Designing a nanobody against a ChrR-like cupin protein

The target is a ChrR-like cupin domain-containing protein from Actinomycetes.

Target sequence: MPDVTVFRNVLRNGFDQTDLPWVPWAEPGRVGVEYVVLWGPDPAEDEDSASLLLRFPPGAHGDFHEHLGHELMLVLDGTLDHSDGRRFHRGDLVVEEPGTRHQMSSAEGCTVLAVRARPAAPRTPEDGEITTGVGAGATSA

Starting nanobody, numbered sequentially rather than by an antibody scheme: QLQLVESGGGLVQAGGSMRLSCAASRNIDIFSMGWHRQAPGKQRELVAKIYYEATYYADSVKGRFTISRDNTKNTVYLQMNSLKVEDTAVYYCAAKSFLTGESYWGQGTQVTVSS

In silico complex, binder last:
């Protein structure tokens, strides 16, 4: 049966995450990142869209990757650090167009809603693509 | 890295049933899981796919085969009923990450249906 799931008050300060089914994202290139899958692709349709809640404990980082389609991110709590030096805070809505490349991290910790039209494929950063100290010396592990 | 291990294949008479299993080395929540098969002299073909409760079946197996998953064991199953000689093939478990686009394959398990 189709159903409706409600996550209340996700933008309120102190959004309660304790009962969510967080799963460590064990794929290479990440440290500490956890996820909750909100939806994945429908096997009967040839689409790869997906949505996640992502949690970065303090000091965590994701992999360096390229967006194969559009990605929308909404920062629900804390601060999200972009490899180009920008920082995003609670309530910031970020849109990544296809072909953009980045590594996300969070020195103080954060929670993010992500919606992806297509997968984000792992890549090796080129010279100058990481302008923060976070991940600059890190390998894809 | 995701490792996939198939089991449950073998010899079965036409009209019989067989259940294949695919054990994954980790949580499969970010993967679309499926079964493919390759008969002698033919190209590999998709048999069934599953993500959570949503499924897809090839026309040649609809009504006879059922794909399912056990969330607690990171395992996907293919229940094959009313088997036909034409179902004889090597069956492969496959996973595709819908987050990265990467695909992973098992080594395959032989299913032989005798008349």
């Amino acid at each position: 049966m189709p159903d409706v799931t409600v996550f209340r008050n996700v933008l309120r300060n102190g959004f309660d995450q304790t009962d969510l089914p967080w799963v460590p994202w064990a794929e290479p290139g990440r440290v500490g990142v956890e996820y909750v899958v909100l939806w994945g692709p429908d096997p009967a349709e040839d689409e790869d869209s997906a949505s996640l809640l992502l949690r970065f404990p303090p000091g965590a980082h994701g992999d360096f990757h390229e967006h194969l389609g559009h990605e929308l991110m909404l920062v629900l709590d804390g601060t999200l650090d972009h490899s180009d030096g920008r920082r995003f805070h609670r309530g910031d809505l970020v849109v990544e167009e296809p072909g953009t490349r980045h590594q996300m991290s969070s020195a103080e910790g954060c929670t993010v809603l992500a919606v992806r039209a297509r997968p984000a494929a792992p890549r090796t950063p080129e010279d100058g693509e990481i302008t923060t100290g976070v991940g600059a010396g890190a390998t894809s592990a | 890295q995701l490792q996939l291990v198939e089991s449950g294949g073998g010899l079965v008479q036409a009209g019989g049933s067989m259940r294949l299993s695919c054990a994954a080395s980790r949580n499969i929540d970010i993967f679309s899981m499926g079964w493919h098969r390759q008969a002698p002299g033919k190209q590999r073909e998709l048999v069934a796919k599953i993500y959570y409760e949503a499924t897809y079946y090839a026309d040649s197996v609809k009504g006879r085969f059922t794909i399912s998953r056990d969330n607690t064991k990171n395992t996907v199953y293919l229940q094959m009923n009313s088997l036909k000689v034409e179902d004889t093939a090597v069956y492969y478990c496959a996973a595709k990450s819908f987050l990265t686009g990467e695909s992973y394959w098992g080594q395959g398990t032989q299913v032989t249906v005798s008349s």

All structures and binding effects described here are computed predictions, not laboratory measurements.

The first design makes the change Ala54Arg in the nanobody's CDR2, and it ranks higher than the start. Alanine touches only the target's Pro43. Arginine keeps that contact and reaches Asp42 in the same loop, forming a salt bridge, while the binder's Phe98 gains contact with target Val37. The longer reach and complementary charge may both contribute. This becomes the working design.

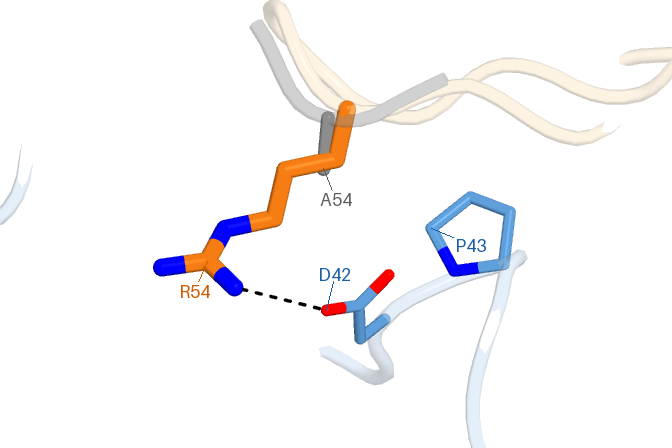
Ala54Arg beside target Asp42 and Pro43, with the old side chain in gray, the new one in orange and target residues in blue. Here and below, any dashes link polar atoms that lie close in one sampled model; the text follows the consensus of the predictions, so the two can differ.

With Tyr51Leu/Glu102Leu, predicted binding is improved. In CDR2, Leu51 rests on target Pro41, whereas tyrosine lies against Gly40 and Pro43. In CDR3, Leu102 preserves a contact with target Pro122 while removing a negative charge near target Glu27. CDR1 also gains contacts with target Ala26 and Glu27, although the binder's Tyr56 and Phe98 lose some of theirs. Relief of charge repulsion is a plausible cause, but neither change is tested alone. Both are carried forward.

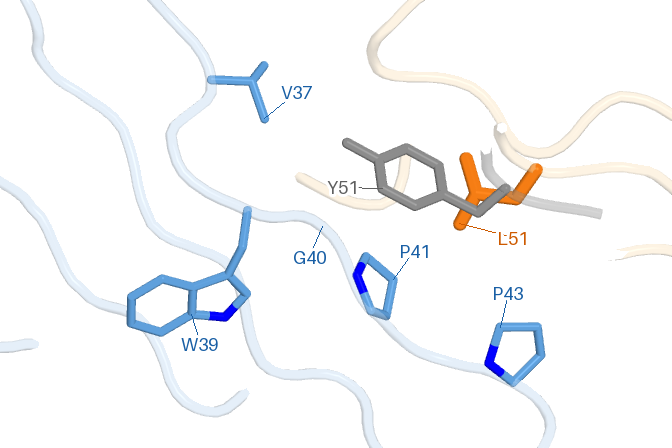
Tyr51Leu among target Val37, Trp39, Gly40, Pro41 and Pro43.

Asn27Val/Ser97Arg ranks far lower than the working design. Beforehand, Asn27 in CDR1 touches target Val23, and Ser97 in CDR3 hydrogen-bonds to target Glu27. The variant cannot be placed reliably on the target, so its contacts are unknown. Arginine might look like a natural partner for glutamate, but it may not fit where serine does; the valine could also be responsible. Neither change is kept.

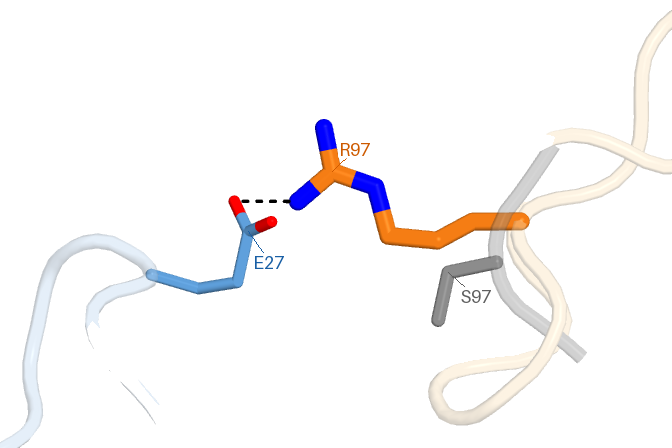
Ser97Arg next to the target's Glu27.

Arg54His is predicted to strengthen binding. Histidine replaces the salt bridge to target Asp42 with a hydrogen bond and lies against Pro43, while the binder's Tyr52 picks up target Gly40. A compact polar ring seems to suit this loop, serving both the acid and the proline without needing a full positive charge. His54 joins the working design.

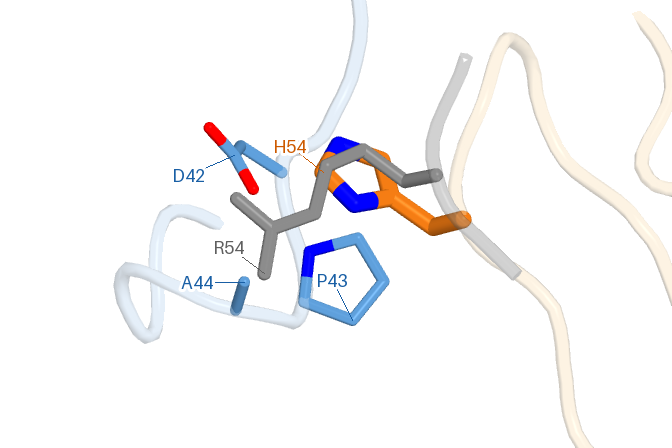
Arg54His alongside target Asp42, Pro43 and Ala44.

Phe98Val/Leu102Trp, a pair of CDR3 changes, is predicted to be very harmful. In the working design, Phe98 sits against target Gly40, Pro41 and Ala50, and Leu102 against target Pro122. No dependable model of the new complex emerges. Valine may be too short to fill the space the ring occupies, or tryptophan too bulky for its site. The pair is dropped.

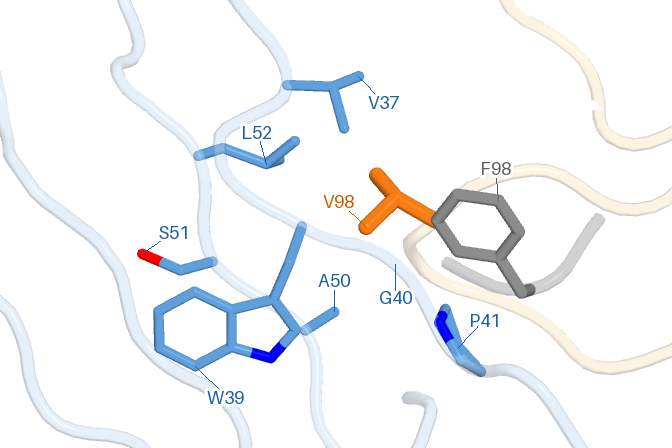
Phe98Val with target residues including Val37, Gly40, Pro41 and Ala50.

Predicted binding is reduced by Asn27Asp/Leu51Asn. The binder's residue 27 still touches target Val23. Asn51 stays against target Pro43 but exchanges leucine's nonpolar contact with Pro41 for a hydrogen bond to its backbone. Despite some added packing elsewhere, the binder loses hydrogen bonds from Asp29 to target Tyr35 and from His54 to target Asp42. A new hydrogen bond need not be a net gain, since polar groups must give up water to form it. The working design stands.

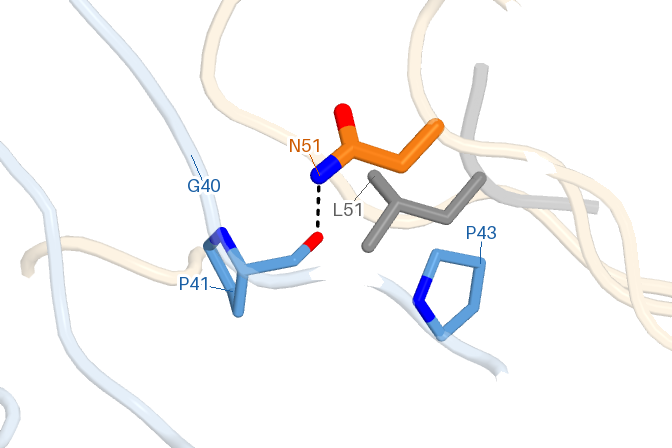
Leu51Asn beside target Gly40, Pro41 and Pro43.

In CDR1, Phe31Asn/Ser32Val is predicted to be helpful. Phe31 leans on target Glu27, whereas Asn31 has no lasting partner. Ser32 has none either, and Val32 only grazes target Pro41 and Pro43. Nearby, the binder's Lys49 and Tyr56 gain contact with target Pro43, and Leu51 with target Gly40, although other contacts disappear, including the His54 hydrogen bond. The benefit may therefore be indirect, through better seating of CDR2 on this loop. Both changes enter the working design.

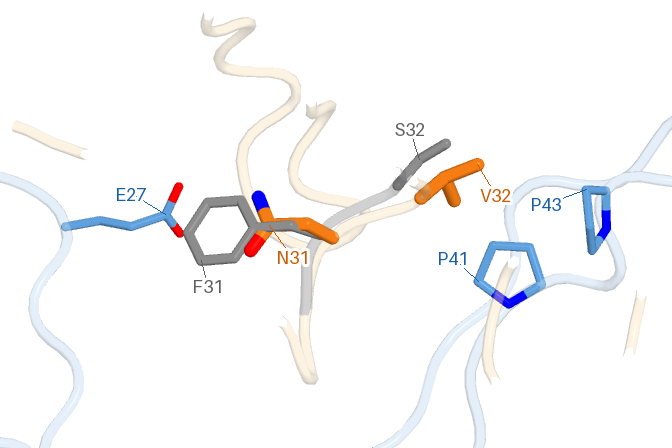
Phe31Asn/Ser32Val with target Glu27, Pro41 and Pro43.

The design carrying Ile30Asp/Val32Ile ranks lower. Ile30 in CDR1 lies against target Glu27 and Tyr35. Aspartate instead touches Tyr35 and Val37 and hydrogen-bonds to the tyrosine, but the binder's Asp29 loses its own hold on that residue, and Tyr56 leaves target Pro43. Ile32 is as marginal a contact as valine. The disturbance around Tyr35 seems the likelier cause, though this pair cannot establish it. Both changes are set aside.

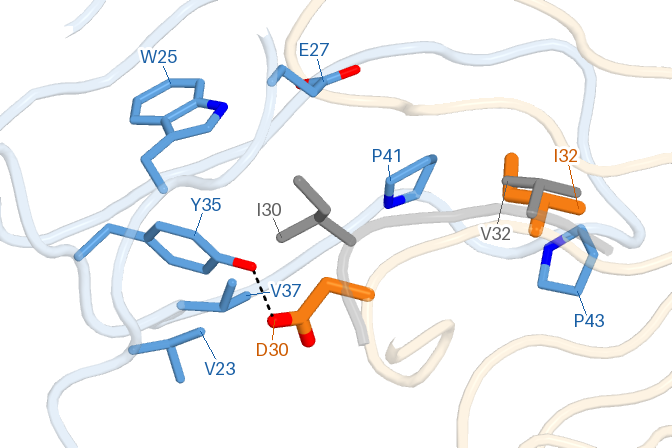
Ile30Asp/Val32Ile with target residues including Glu27, Tyr35, Val37, Pro41 and Pro43.

Arg26Pro leaves predicted binding essentially unchanged. Either side chain at this CDR1 position touches target Ala26, suggesting that arginine's charge adds little here. The binder's Asn27 gains hydrogen bonds to the backbone of target Pro24 and Ala26, and its Gln1 meets target Pro28, yet these additions bring no clear advantage. The working design retains Arg26.

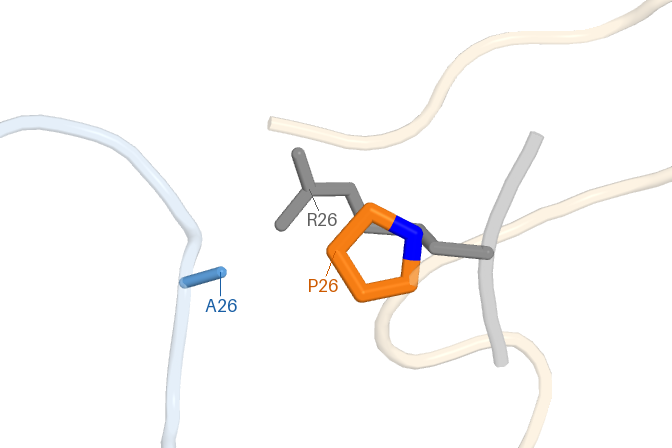
Arg26Pro next to the target's Ala26.

Phe98Leu/Gly101Phe is predicted to weaken binding sharply. Phe98 in the working design spans target Val37, Gly40, Pro41 and Ala50, while Gly101 just brushes target Pro119. The variant yields no trustworthy bound structure. Leucine is nonpolar but lacks the broad, flat ring, and replacing glycine could crowd the interface or distort CDR3. Both designs that replace Phe98 fare very poorly, though each includes another change. Neither of these changes is adopted.

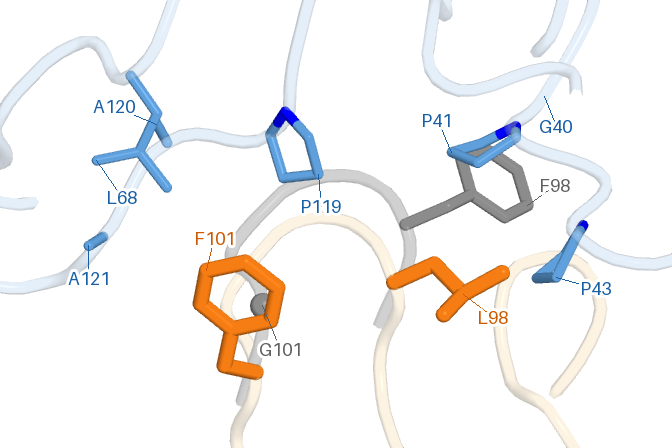
Phe98Leu/Gly101Phe with target residues including Gly40, Pro41, Pro119 and Ala120.

Ile30Asp on its own is predicted to be harmful. Aspartate still touches target Tyr35, but it puts a negative charge near target Glu27, where isoleucine offers neutral packing. The binder's Asp29 again loses its hydrogen bond and contact with Tyr35, and Arg26 parts from target Ala26. This change is thus enough to lower the ranking without Val32Ile, probably because an acid is a poor substitute for the nonpolar contact. Ile30 stays.

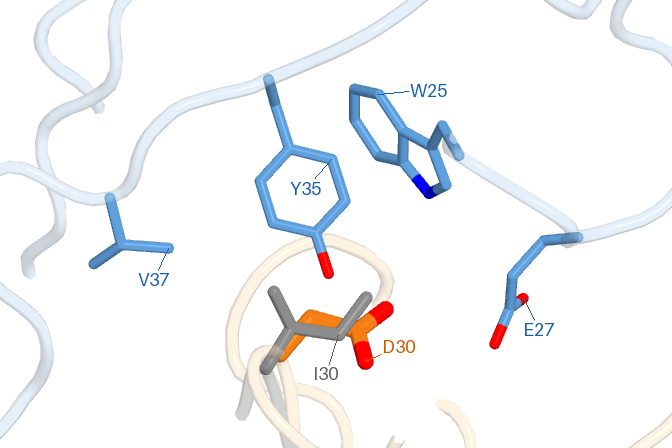
Ile30Asp among target Trp25, Glu27, Tyr35 and Val37.

The CDR2 pair Leu51Phe/Tyr52Leu is predicted to be harmless, ranking about level with the working design. Phe51 keeps target Gly40 and Pro43 but gives up Pro41, while the binder's Val32 settles against Pro43. The binder's Tyr52 only skims target Val37 and Gly40, so little appears to be lost when its replacement makes no stable contact. The working design remains as it is.

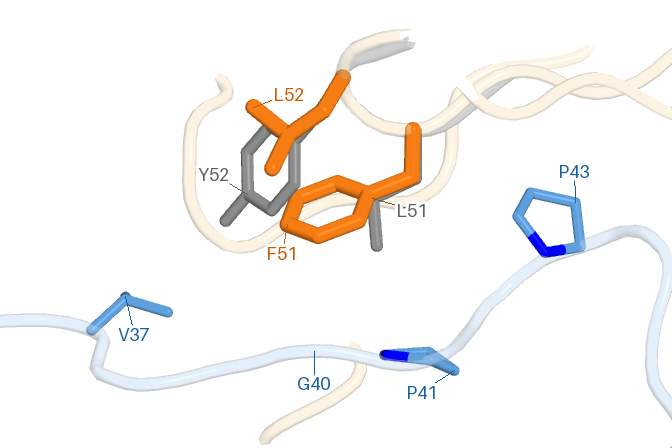
Leu51Phe/Tyr52Leu beside target Val37, Gly40, Pro41 and Pro43.

His54Arg restores an earlier residue, and predicted binding is about the same. Both side chains lie against target Asp42 and Pro43, now without a hydrogen bond or salt bridge. Histidine's earlier advantage may depend on its surroundings, since its hydrogen bond disappears with Phe31Asn/Ser32Val. His54 is retained.

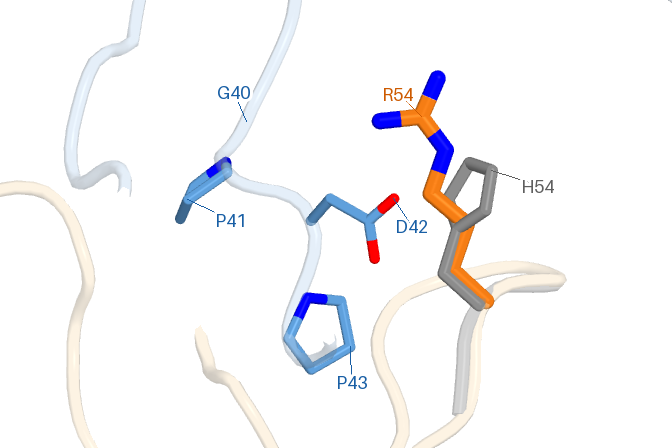
His54Arg with target Gly40, Pro41, Asp42 and Pro43.

Asp29Glu/Leu51Tyr ranks roughly level with the working design. In CDR1, the longer Glu29 touches target Val37 instead of hydrogen-bonding to Tyr35. Tyr51, like phenylalanine, covers target Gly40 and Pro43 but not Pro41. The binder's Val32 and Leu102 gain contacts, while Phe98 loses target Val37. Tolerance of tyrosine here hints that Glu102Leu matters more in the earlier pair, without proving it. Neither change is carried forward.

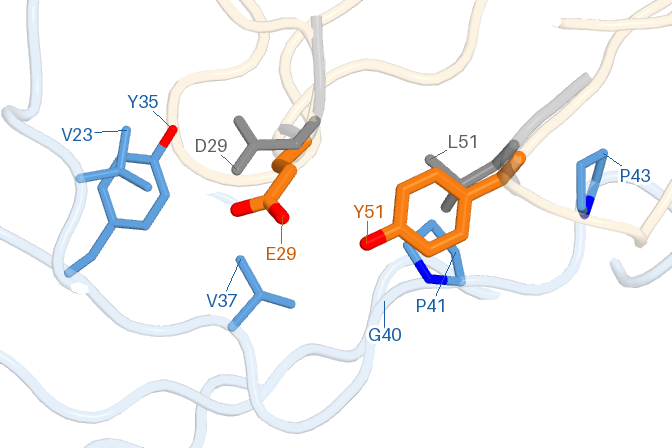
Asp29Glu/Leu51Tyr with target Val23, Tyr35, Val37, Gly40, Pro41 and Pro43.

With Ile30Asp/Tyr52Trp, predicted binding is reduced. Trp52 makes fuller contact than tyrosine, reaching target Val37 and Trp39, and the binder's Arg26 trades target Ala26 for a salt bridge with Glu27. However, Asp30 replaces isoleucine's packing with only a hydrogen bond to target Tyr35, and Asp29 once more loses that tyrosine. This loss accompanies every Asp30 design, making it a more consistent explanation than charge repulsion alone. The pair is not kept.

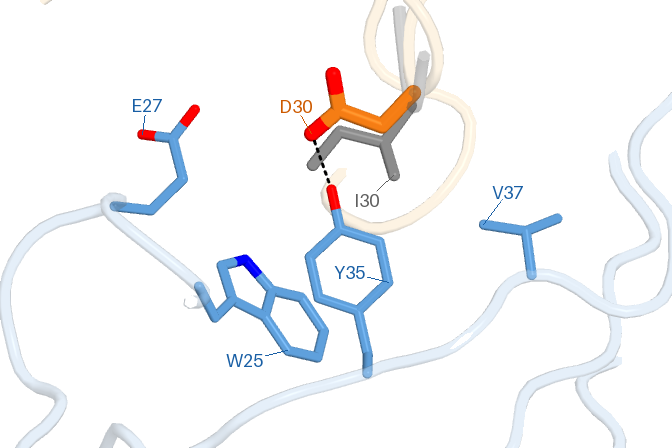
Ile30Asp shown against target Trp25, Glu27, Tyr35 and Val37.

Arg26Asn/Asp29Tyr is predicted to make little difference. Asn26 has only a glancing contact with target Ala26, where arginine packs, and Tyr29 rests on target Val23 instead of bonding to Tyr35. The Asp29 hydrogen bond therefore seems replaceable when Ile30 remains, which suggests that the Asp30 designs also suffer from losing isoleucine itself. The working design is unaltered.

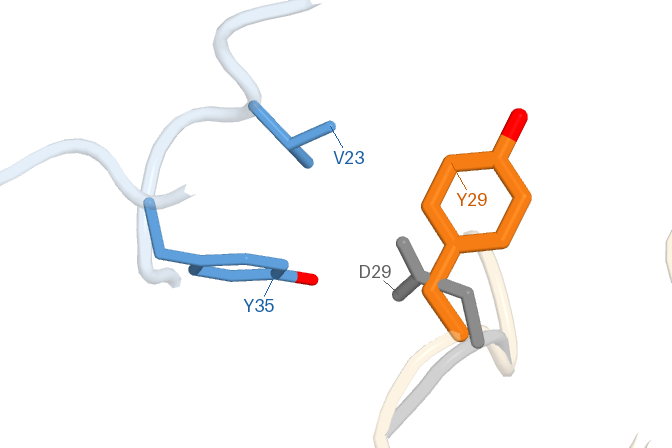
Asp29Tyr near target Val23 and Tyr35.

The best design overall carries Phe31Asn/Ser32Val/Tyr51Leu/Ala54His/Glu102Leu. It ranks far higher than the start, and its interface is modelled with confidence.

Its sequence is: QLQLVESGGGLVQAGGSMRLSCAASRNIDINVMGWHRQAPGKQRELVAKILYEHTYYADSVKGRFTISRDNTKNTVYLQMNSLKVEDTAVYYCAAKSFLTGLSYWGQGTQVTVSS

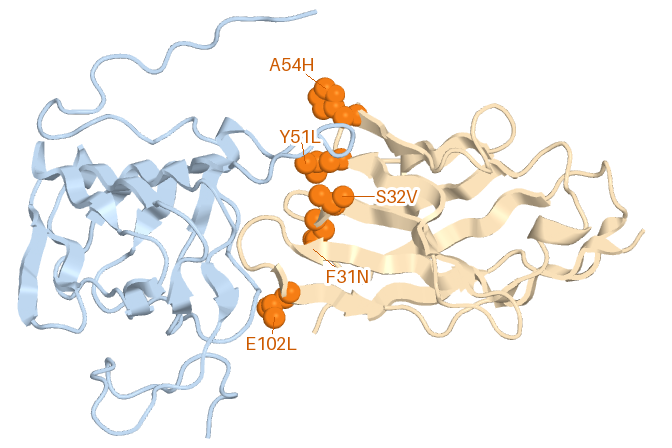
The whole final complex, with the target in pale blue, the binder in pale orange and side chains that differ from the start as orange spheres.

Against this target, the predictions favor a largely nonpolar CDR3 contact surface. The binder's aromatic Phe98 covers target Val37, Gly40, Pro41 and Ala50. Leu99, which is never varied, touches target Trp25 and Leu52 and uses its backbone to hydrogen-bond with Arg116 and Ala120. The binder's small polar Ser97 and Thr100 hydrogen-bond to target Glu27, and an uncharged Leu102 rests on target Pro122.

In CDR1, the predictions favor nonpolar Ile30 against target Tyr35, while binder positions 26 and 29 accept varied side chains. Asn31 and Val32 are favored as a pair. The target loop from Gly40 to Pro43 appears to suit leucine or an aromatic ring at binder position 51, and histidine or arginine rather than alanine at 54.

The predictions argue most directly against aspartate at binder position 30. On the less certain evidence of paired changes, they also favor avoiding an acid at 102, asparagine at 51, a smaller side chain at 98, and very bulky replacements at 97, 101 or 102.